Fitting a nanobody to a Brevundimonas nucleotidyltransferase domain

A surface that mixes oily side chains with charged ones poses a chemical problem: a binder must cover the hydrophobic parts without stranding polar groups away from water or a partner. The target here, a polymerase beta nucleotidyltransferase domain-containing protein from Brevundimonas, offers such a surface.

Target sequence: MRRAIALTRLRHLEPTLRGQGVDHLYLFGSVARDEARATSDVDVAFDVRPGASFDAFDQGRICLDLAEALGVSAVDFVERRTFSPRFAREVEPELLRVF

Starting nanobody: QVQLVESGGGSVQAGGSLRLSCAASGNTSTIKSMGWFRQAPGKEREGVAALDVDSGTTYYADSVKGRFTVSLDNAKNTVYLQMNSLKPEDTALYYCAAVAAKPYGGEPELIPTWYWGQGTQVTVSA

The predicted pose of the binder on its target:
Amino acid sequence: MRRAIALTRLRHLEPTLRGQGVDHLYLFGSVARDEARATSDVDVAFDVRPGASFDAFDQGRICLDLAEALGVSAVDFVERRTFSPRFAREVEPELLRVF
Amino acid sequence: QVQLVESGGGSVQAGGSLRLSCAASGNTSTIKSMGWFRQAPGKEREGVAALDVDSGTTYYADSVKGRFTVSLDNAKNTVYLQMNSLKPEDTALYYCAAVAAKPYGGEPELIPTWYWGQGTQVTVSA
């Protein structure tokens, strides 16, 4: 998937995702670098709004909404605060802010 | 990659029962959890039931506790949802989900990847 297409589709969801407790959304990995191939995963990171009620069922529901918007059957969907220090050091400089 | 195929949906009268199945194929050894989500017309998608593969721990939405049971046949990589005492409000498209722990790029870090089936329709008439 081209980076510009992924950004456009995900930005269209901003009002809905904010209403569901998502504070920020980011692309990372090969799509964010515009290096994705047909077999590449779509890597998405997110922040939860402070004080929002947000559990694993909320995460799964939102992930399915993202998969449909992107036209894919699988998405890497990771809360940014769960990054290990090593992972954060490698990935955070590459994060592409969607909203 | 993991593929999920649901079956067992259909129509039933209130008070009846159905059993949904979801077969996983592909890199199934990476799966950490499996579960069920549903979406009724005009409603948001919601989690229904989930199971942690390693511990066997189960989780349920409050609206289905005591009526639905999630279970796993590890030998077949198949999760089931037994739905008893069905109500009209249980009418929905039911999706199977799996969460796999997968390497990111060339890094040793494992991150969760969510996989989804296409869904199976359950209709409960009054």

Every structure and outcome below is a computed view of the interface, not a laboratory measurement. Numbering is sequential along each chain rather than by an antibody scheme, and residues belong to the binder unless marked as the target's.

At the start, framework residues Phe37, Arg45 and Trp116 lie against the helix around target Gly60 and Leu64, while the CDR3 loop spreads across target Phe28, Asp76 and Phe87. Each design is made from the running best, initially this starting nanobody.

Tyr115 to Leu is predicted to bind about as well as the running best. The tyrosine rests on target Ala74, whereas leucine finds no lasting partner, so that contact seems dispensable. The edit is not kept.

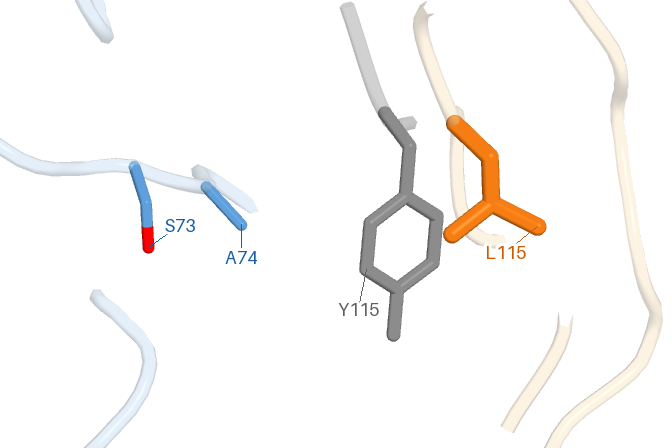
Tyr115 to Leu near target Ser73 and Ala74, with the old side chain gray, the new one orange and target residues blue. These views use one predicted model apiece and draw its polar contacts as dashes; some don't hold up in repeat predictions, and the text doesn't count them.

Following Glu109 to Val, the target is expected to be bound about as well as before. A hydrogen bond to target Ser84 gives way to packing on target Arg86, and contact with target Phe87 persists. The trade appears even, and Glu109 stays.

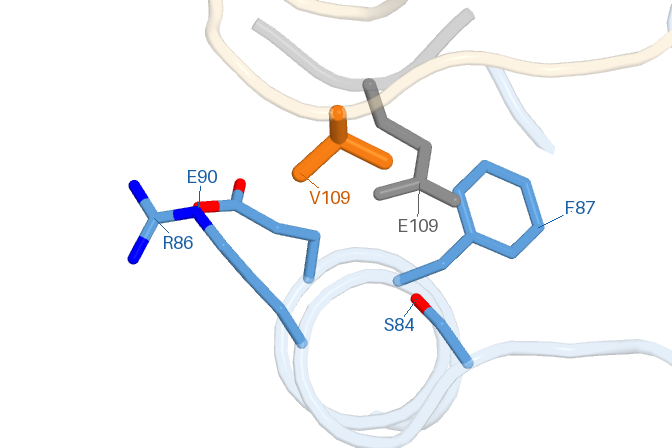
Glu109 to Val beside target Ser84, Arg86 and Phe87.

The design pairing Leu110 to Asp with Pro112 to Ser performs better in the prediction. Leucine had no stable contact, but aspartate forms a salt bridge with target Arg86 and lies against target Phe87. Serine only grazes target Val78, where proline packed. The new charge pair may help, though neither edit is tested alone. Both are carried forward.

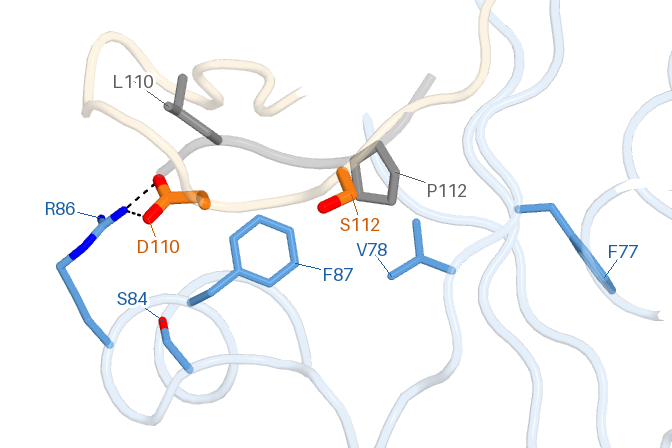
Leu110 to Asp and Pro112 to Ser with target Val78, Arg86 and Phe87.

With Lys102 to Pro, the modelled interaction loses a great deal of strength. Lysine bridges target Asp41 and Asp76, and uncharged proline engages neither. Tyr104 also loses contacts, so the constrained backbone may disturb the loop. Lys102 stays.

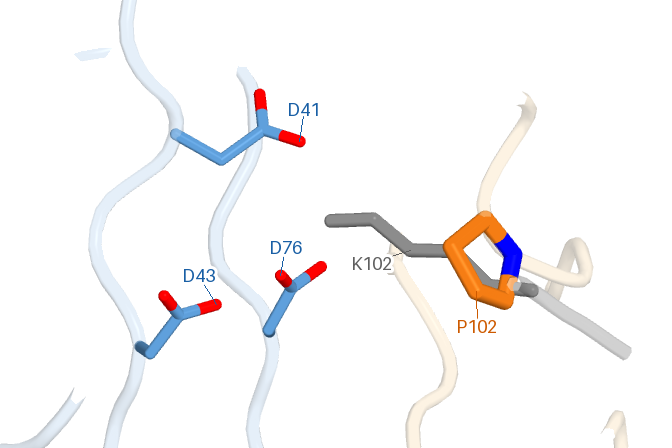
Lys102 to Pro facing target Asp41, Asp43 and Asp76.

Predicted affinity after Glu107 to Trp stands below that of the running best. Glutamate leans on target Arg86, and the indole extends that packing to target Phe87 and Glu90. The contacts do not explain the decline, and the edit is dropped.

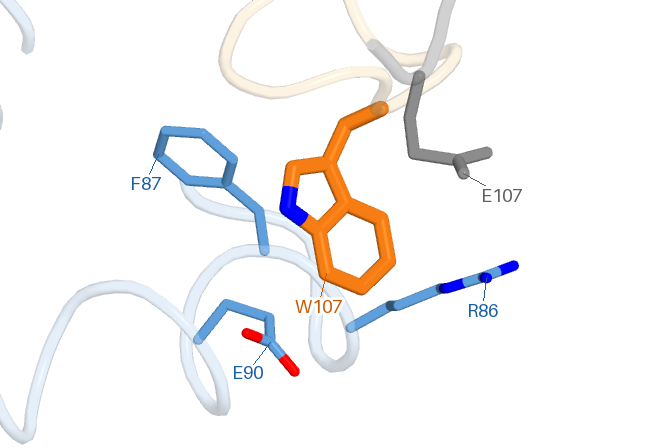
Glu107 to Trp among target Arg86, Phe87 and Glu90.

Following Glu107 to Arg, the nanobody is predicted to bind more tightly. Reversing the charge creates a salt bridge with target Glu90, which plausibly outweighs having the positive target Arg86 nearby. Arg107 joins the running best.

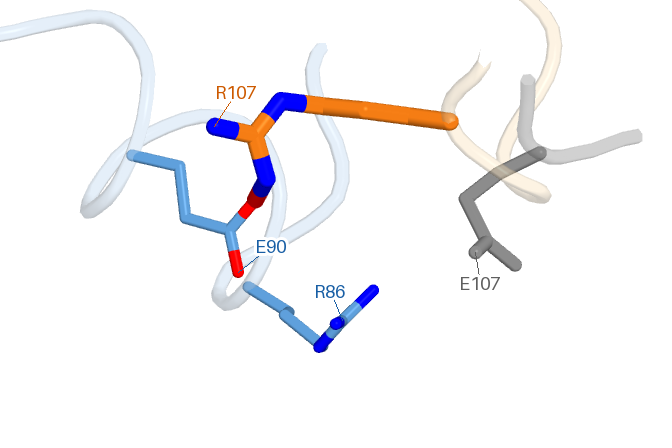
Glu107 to Arg with target Arg86 and Glu90.

Asp54 to Tyr together with Arg107 to Ser is computed to bind worse. Position 54, in CDR2, has no consistent contact either way. Serine keeps a hydrogen bond to target Glu90 but gives up the salt bridge, the likelier source of the loss. Neither edit is kept.

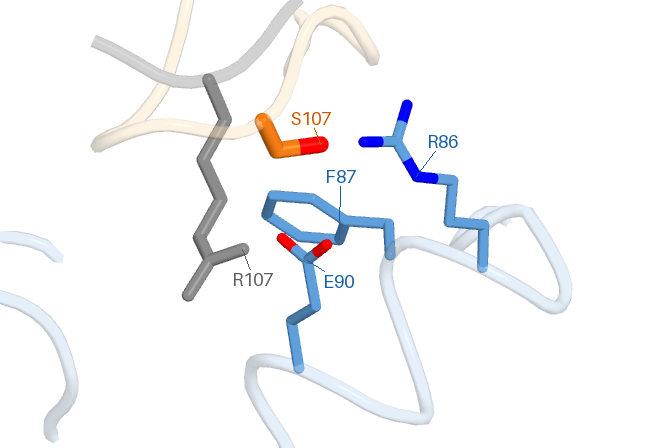
Arg107 to Ser near target Arg86 and Glu90.

After Val53 to Leu, Gly105 to Asp and Ile111 to Phe, the target is expected to be held about as well as by the running best. Position 53 stays off the interface, and Asp105 gains a salt bridge with target Arg33. Where isoleucine touched only target Phe87, Phe111 also reaches target Asp76, Val78 and Phe83. The extra contacts bring no clear benefit, and the edits are set aside.

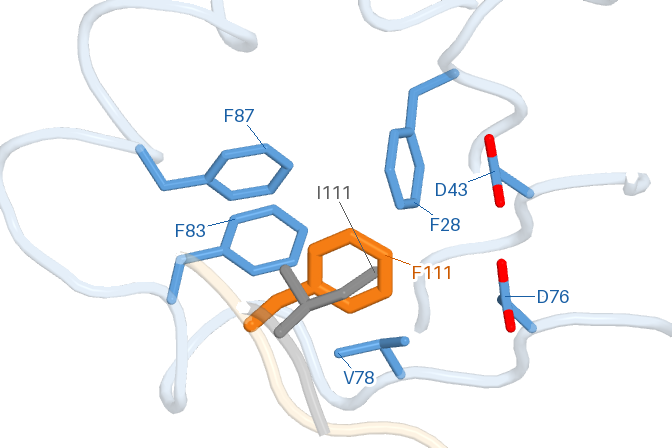
Ile111 to Phe among target Asp76, Val78, Phe83 and Phe87.

The design with Ile111 to Tyr, Ser112 to Tyr and Trp114 to Phe outperforms the running best in the model. Tyr111 spreads from target Phe87 onto target Phe28, Val78 and Phe83, and both packs against and hydrogen bonds to target Asp76. A ring with a polar tip seems suited to this acid-edged hydrophobic patch. Position 112 still just brushes target Val78. Phe114 keeps target Gln59 and Gly60 while releasing target Ala56 and Cys63. Credit cannot be assigned from this design alone, and all three edits go forward.

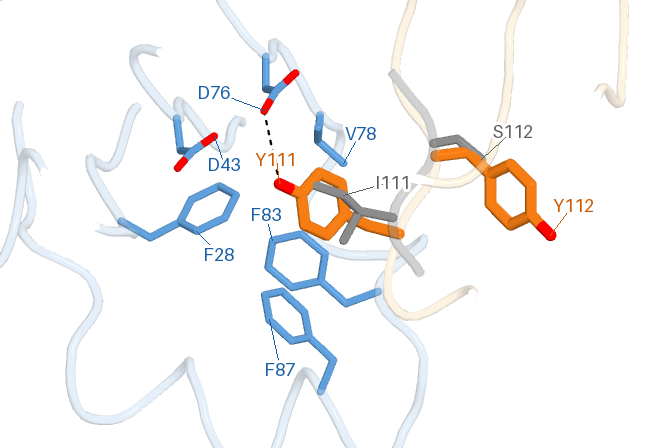
Ile111 to Tyr and Ser112 to Tyr with target Phe28, Asp76, Val78 and Phe87.

With Lys102 to Arg, Asp110 to Leu and Tyr111 to Ile, the computed interaction weakens sharply. Arginine keeps lysine's salt bridges and adds target Asp43. However, position 110 loses its hydrogen bonds to target Ser84, and position 111 retreats to target Phe87 alone. Any of the edits could contribute, and none is kept.

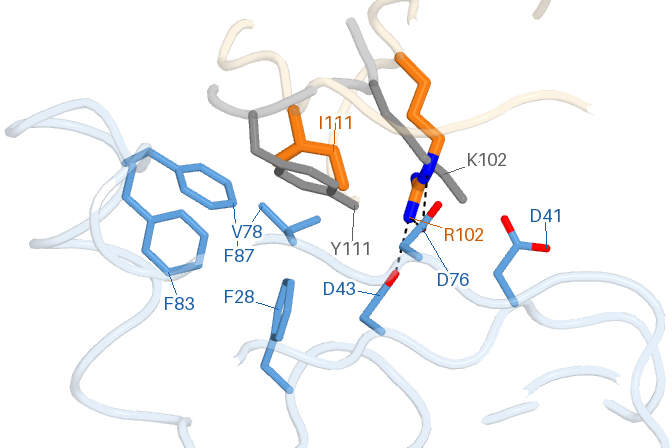
Lys102 to Arg and Tyr111 to Ile with target Asp41, Asp43, Asp76 and Phe87.

Predicted affinity after Phe114 to Leu falls far below that of the running best. Leucine reaches target Gln59 but not target Gly60. Glycine leaves the helix backbone exposed, and a flat ring probably covers it better than a branched chain. Phe114 stays.

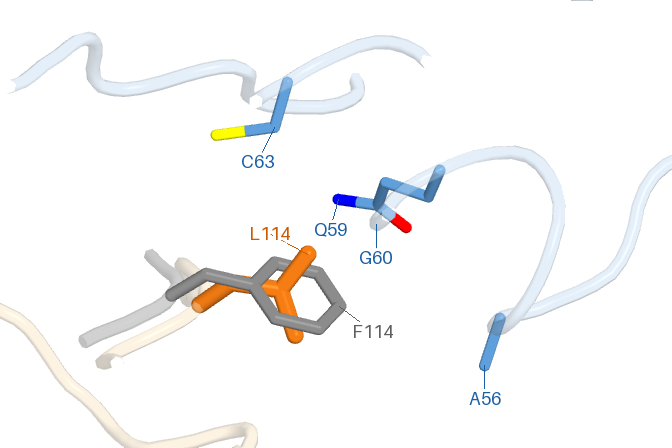
Phe114 to Leu against target Gln59 and Gly60.

Following Tyr104 to Trp, Asp110 to Glu and Tyr111 to Ser, the nanobody is expected to bind much less tightly. Trp104 still packs but lacks tyrosine's hydrogen bonds to target Arg33 and Glu94. Glu110 exchanges bonds to target Ser84 for a salt bridge with target Arg86. Ser111 retains only target Phe87, and uncovering that patch is a plausible cost. All three are discarded.

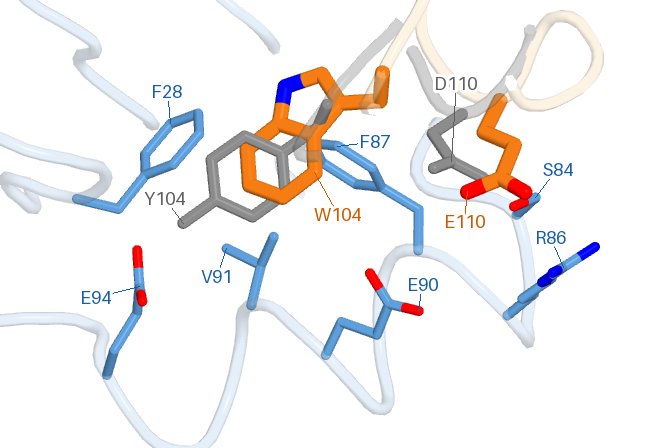
Tyr104 to Trp and Asp110 to Glu with target Phe28, Ser84, Arg86 and Glu94.

The Tyr111 to Asn design performs worse in the prediction. Asparagine preserves the hydrogen bond to target Asp76 and contact with target Phe87, but loses target Phe28, Val78 and Phe83. The polar bond apparently cannot replace the ring's packing, and Tyr111 remains.

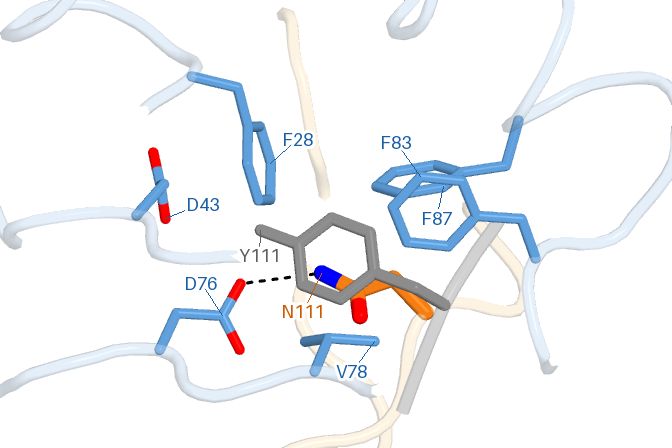
Tyr111 to Asn among target Phe28, Asp76, Phe83 and Phe87.

With Arg107 to Gln and Phe114 to Leu, the modelled interaction loses much of its strength. Glutamine forfeits the salt bridge to target Glu90, and leucine again misses target Gly60. Since Leu114 alone causes a large drop, glutamine's share is unclear. Neither is kept.

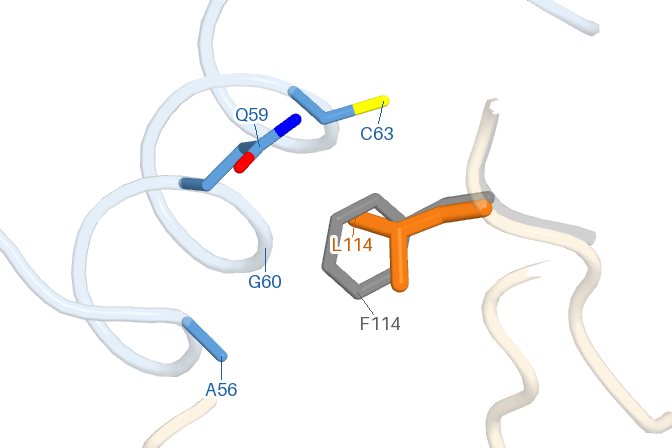
Phe114 to Leu beside target Ala56, Gln59, Gly60 and Cys63.

Computed affinity after Tyr104 to Trp and Glu109 to Asn stands roughly level with the running best, which is retained. Tryptophan keeps the packing on target Phe28, Gly29 and Phe87 without tyrosine's hydrogen bonds, suggesting those bonds add little. Asn109 skims target Ser84, where glutamate had no regular partner.

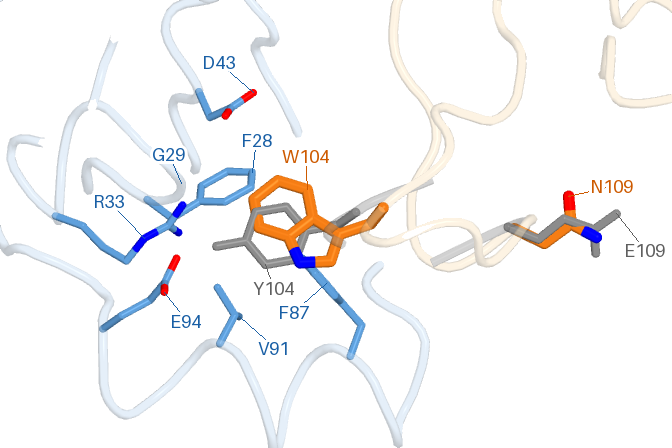
Tyr104 to Trp and Glu109 to Asn with target Phe28, Gly29, Arg33 and Phe87.

Following Asp110 to Leu, the nanobody is predicted to bind about as tightly as before. The hydrogen bonds to target Ser84 vanish, while Tyr111 gains one to target Asp43. Asp110 stays but looks replaceable, so the earlier large loss involving Leu110 probably depended on the accompanying edits at 102 or 111.

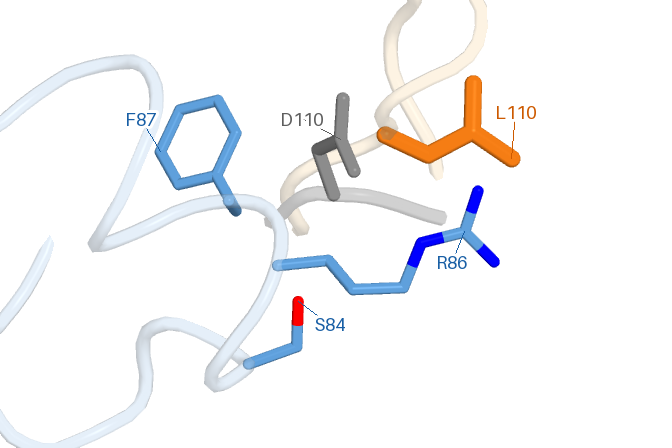
Asp110 to Leu near target Ser84, Arg86 and Phe87.

Phe114 to Tyr is modelled to bind worse than the running best. The ring still covers target Gln59 and Gly60 and adds a hydrogen bond to the backbone of target Ala56, while Asp110 loses one to target Ser84. Stripping water from the hydroxyl may cost more than its bond repays. The edit is dropped.

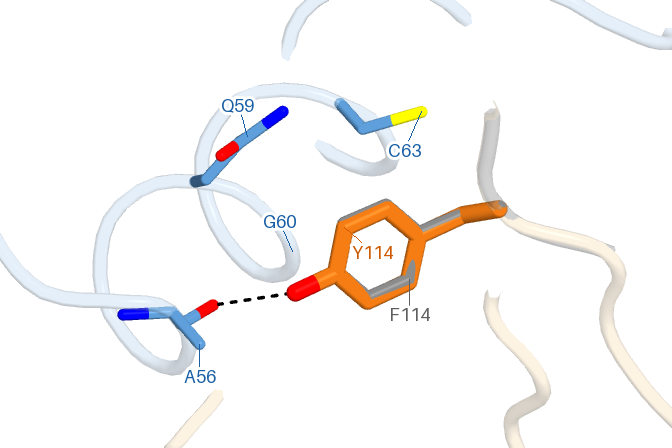
Phe114 to Tyr with target Ala56, Gln59 and Gly60.

After Tyr104 to Gln and Asp110 to Met, the target is expected to be bound about equally well. Glutamine holds none of tyrosine's contacts. Methionine keeps the backbone hydrogen bond to target Ser84 and lies along target Arg86 and Phe87. Either it compensates or Tyr104 matters less than its contacts suggest. The running best is unchanged.

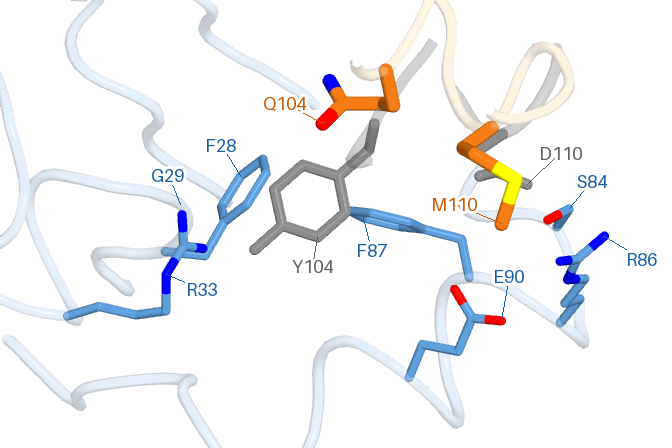
Tyr104 to Gln and Asp110 to Met with target Phe28, Ser84, Arg86 and Phe87.

The Phe114 to Ser design performs far worse in the prediction. Serine hardly reaches target Gln59 and leaves target Gly60, again suggesting that this helix needs a ring across it. Phe114 stays.

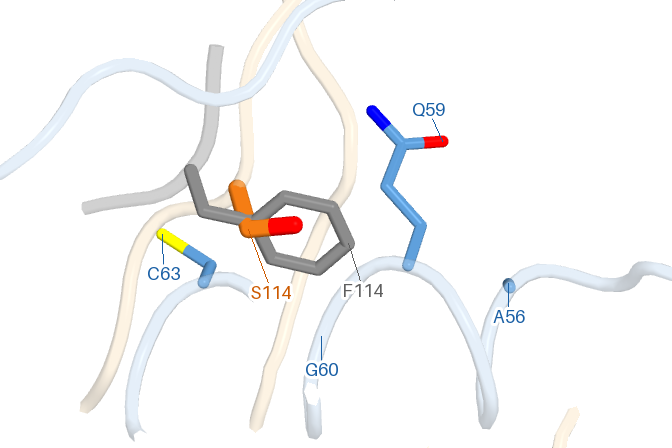
Phe114 to Ser opposite target Gln59 and Gly60.

The overall best design carries Glu107 to Arg, Leu110 to Asp, Ile111 to Tyr, Pro112 to Tyr and Trp114 to Phe. It is predicted to bind far better than the start, through a confidently modelled interface.

Final nanobody: QVQLVESGGGSVQAGGSLRLSCAASGNTSTIKSMGWFRQAPGKEREGVAALDVDSGTTYYADSVKGRFTVSLDNAKNTVYLQMNSLKPEDTALYYCAAVAAKPYGGRPEDYYTFYWGQGTQVTVSA

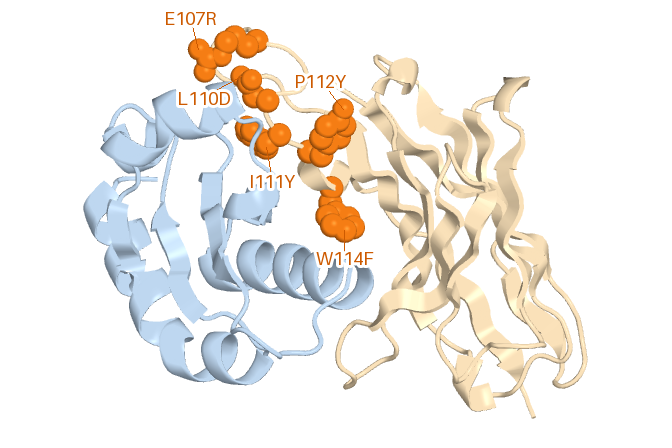
The final complex, with the target pale blue, the binder pale orange and side chains that differ from the start as orange spheres.

The predictions favor a binder with two well-placed rings and two positive charges in CDR3, alongside framework contacts that no edit tests. Position 114 does well with phenylalanine over target Gln59 and Gly60, and position 111 with tyrosine, which covers the hydrophobic patch while bonding to target Asp76. Lysine at 102 pairs with target Asp41 and Asp76, and arginine at 107 with target Glu90. Positions 104, 109, 110 and 115 appear more tolerant. The predictions disfavor proline at 102, tryptophan at 107, small polar side chains at 111, and leucine, serine or, less severely, tyrosine at 114.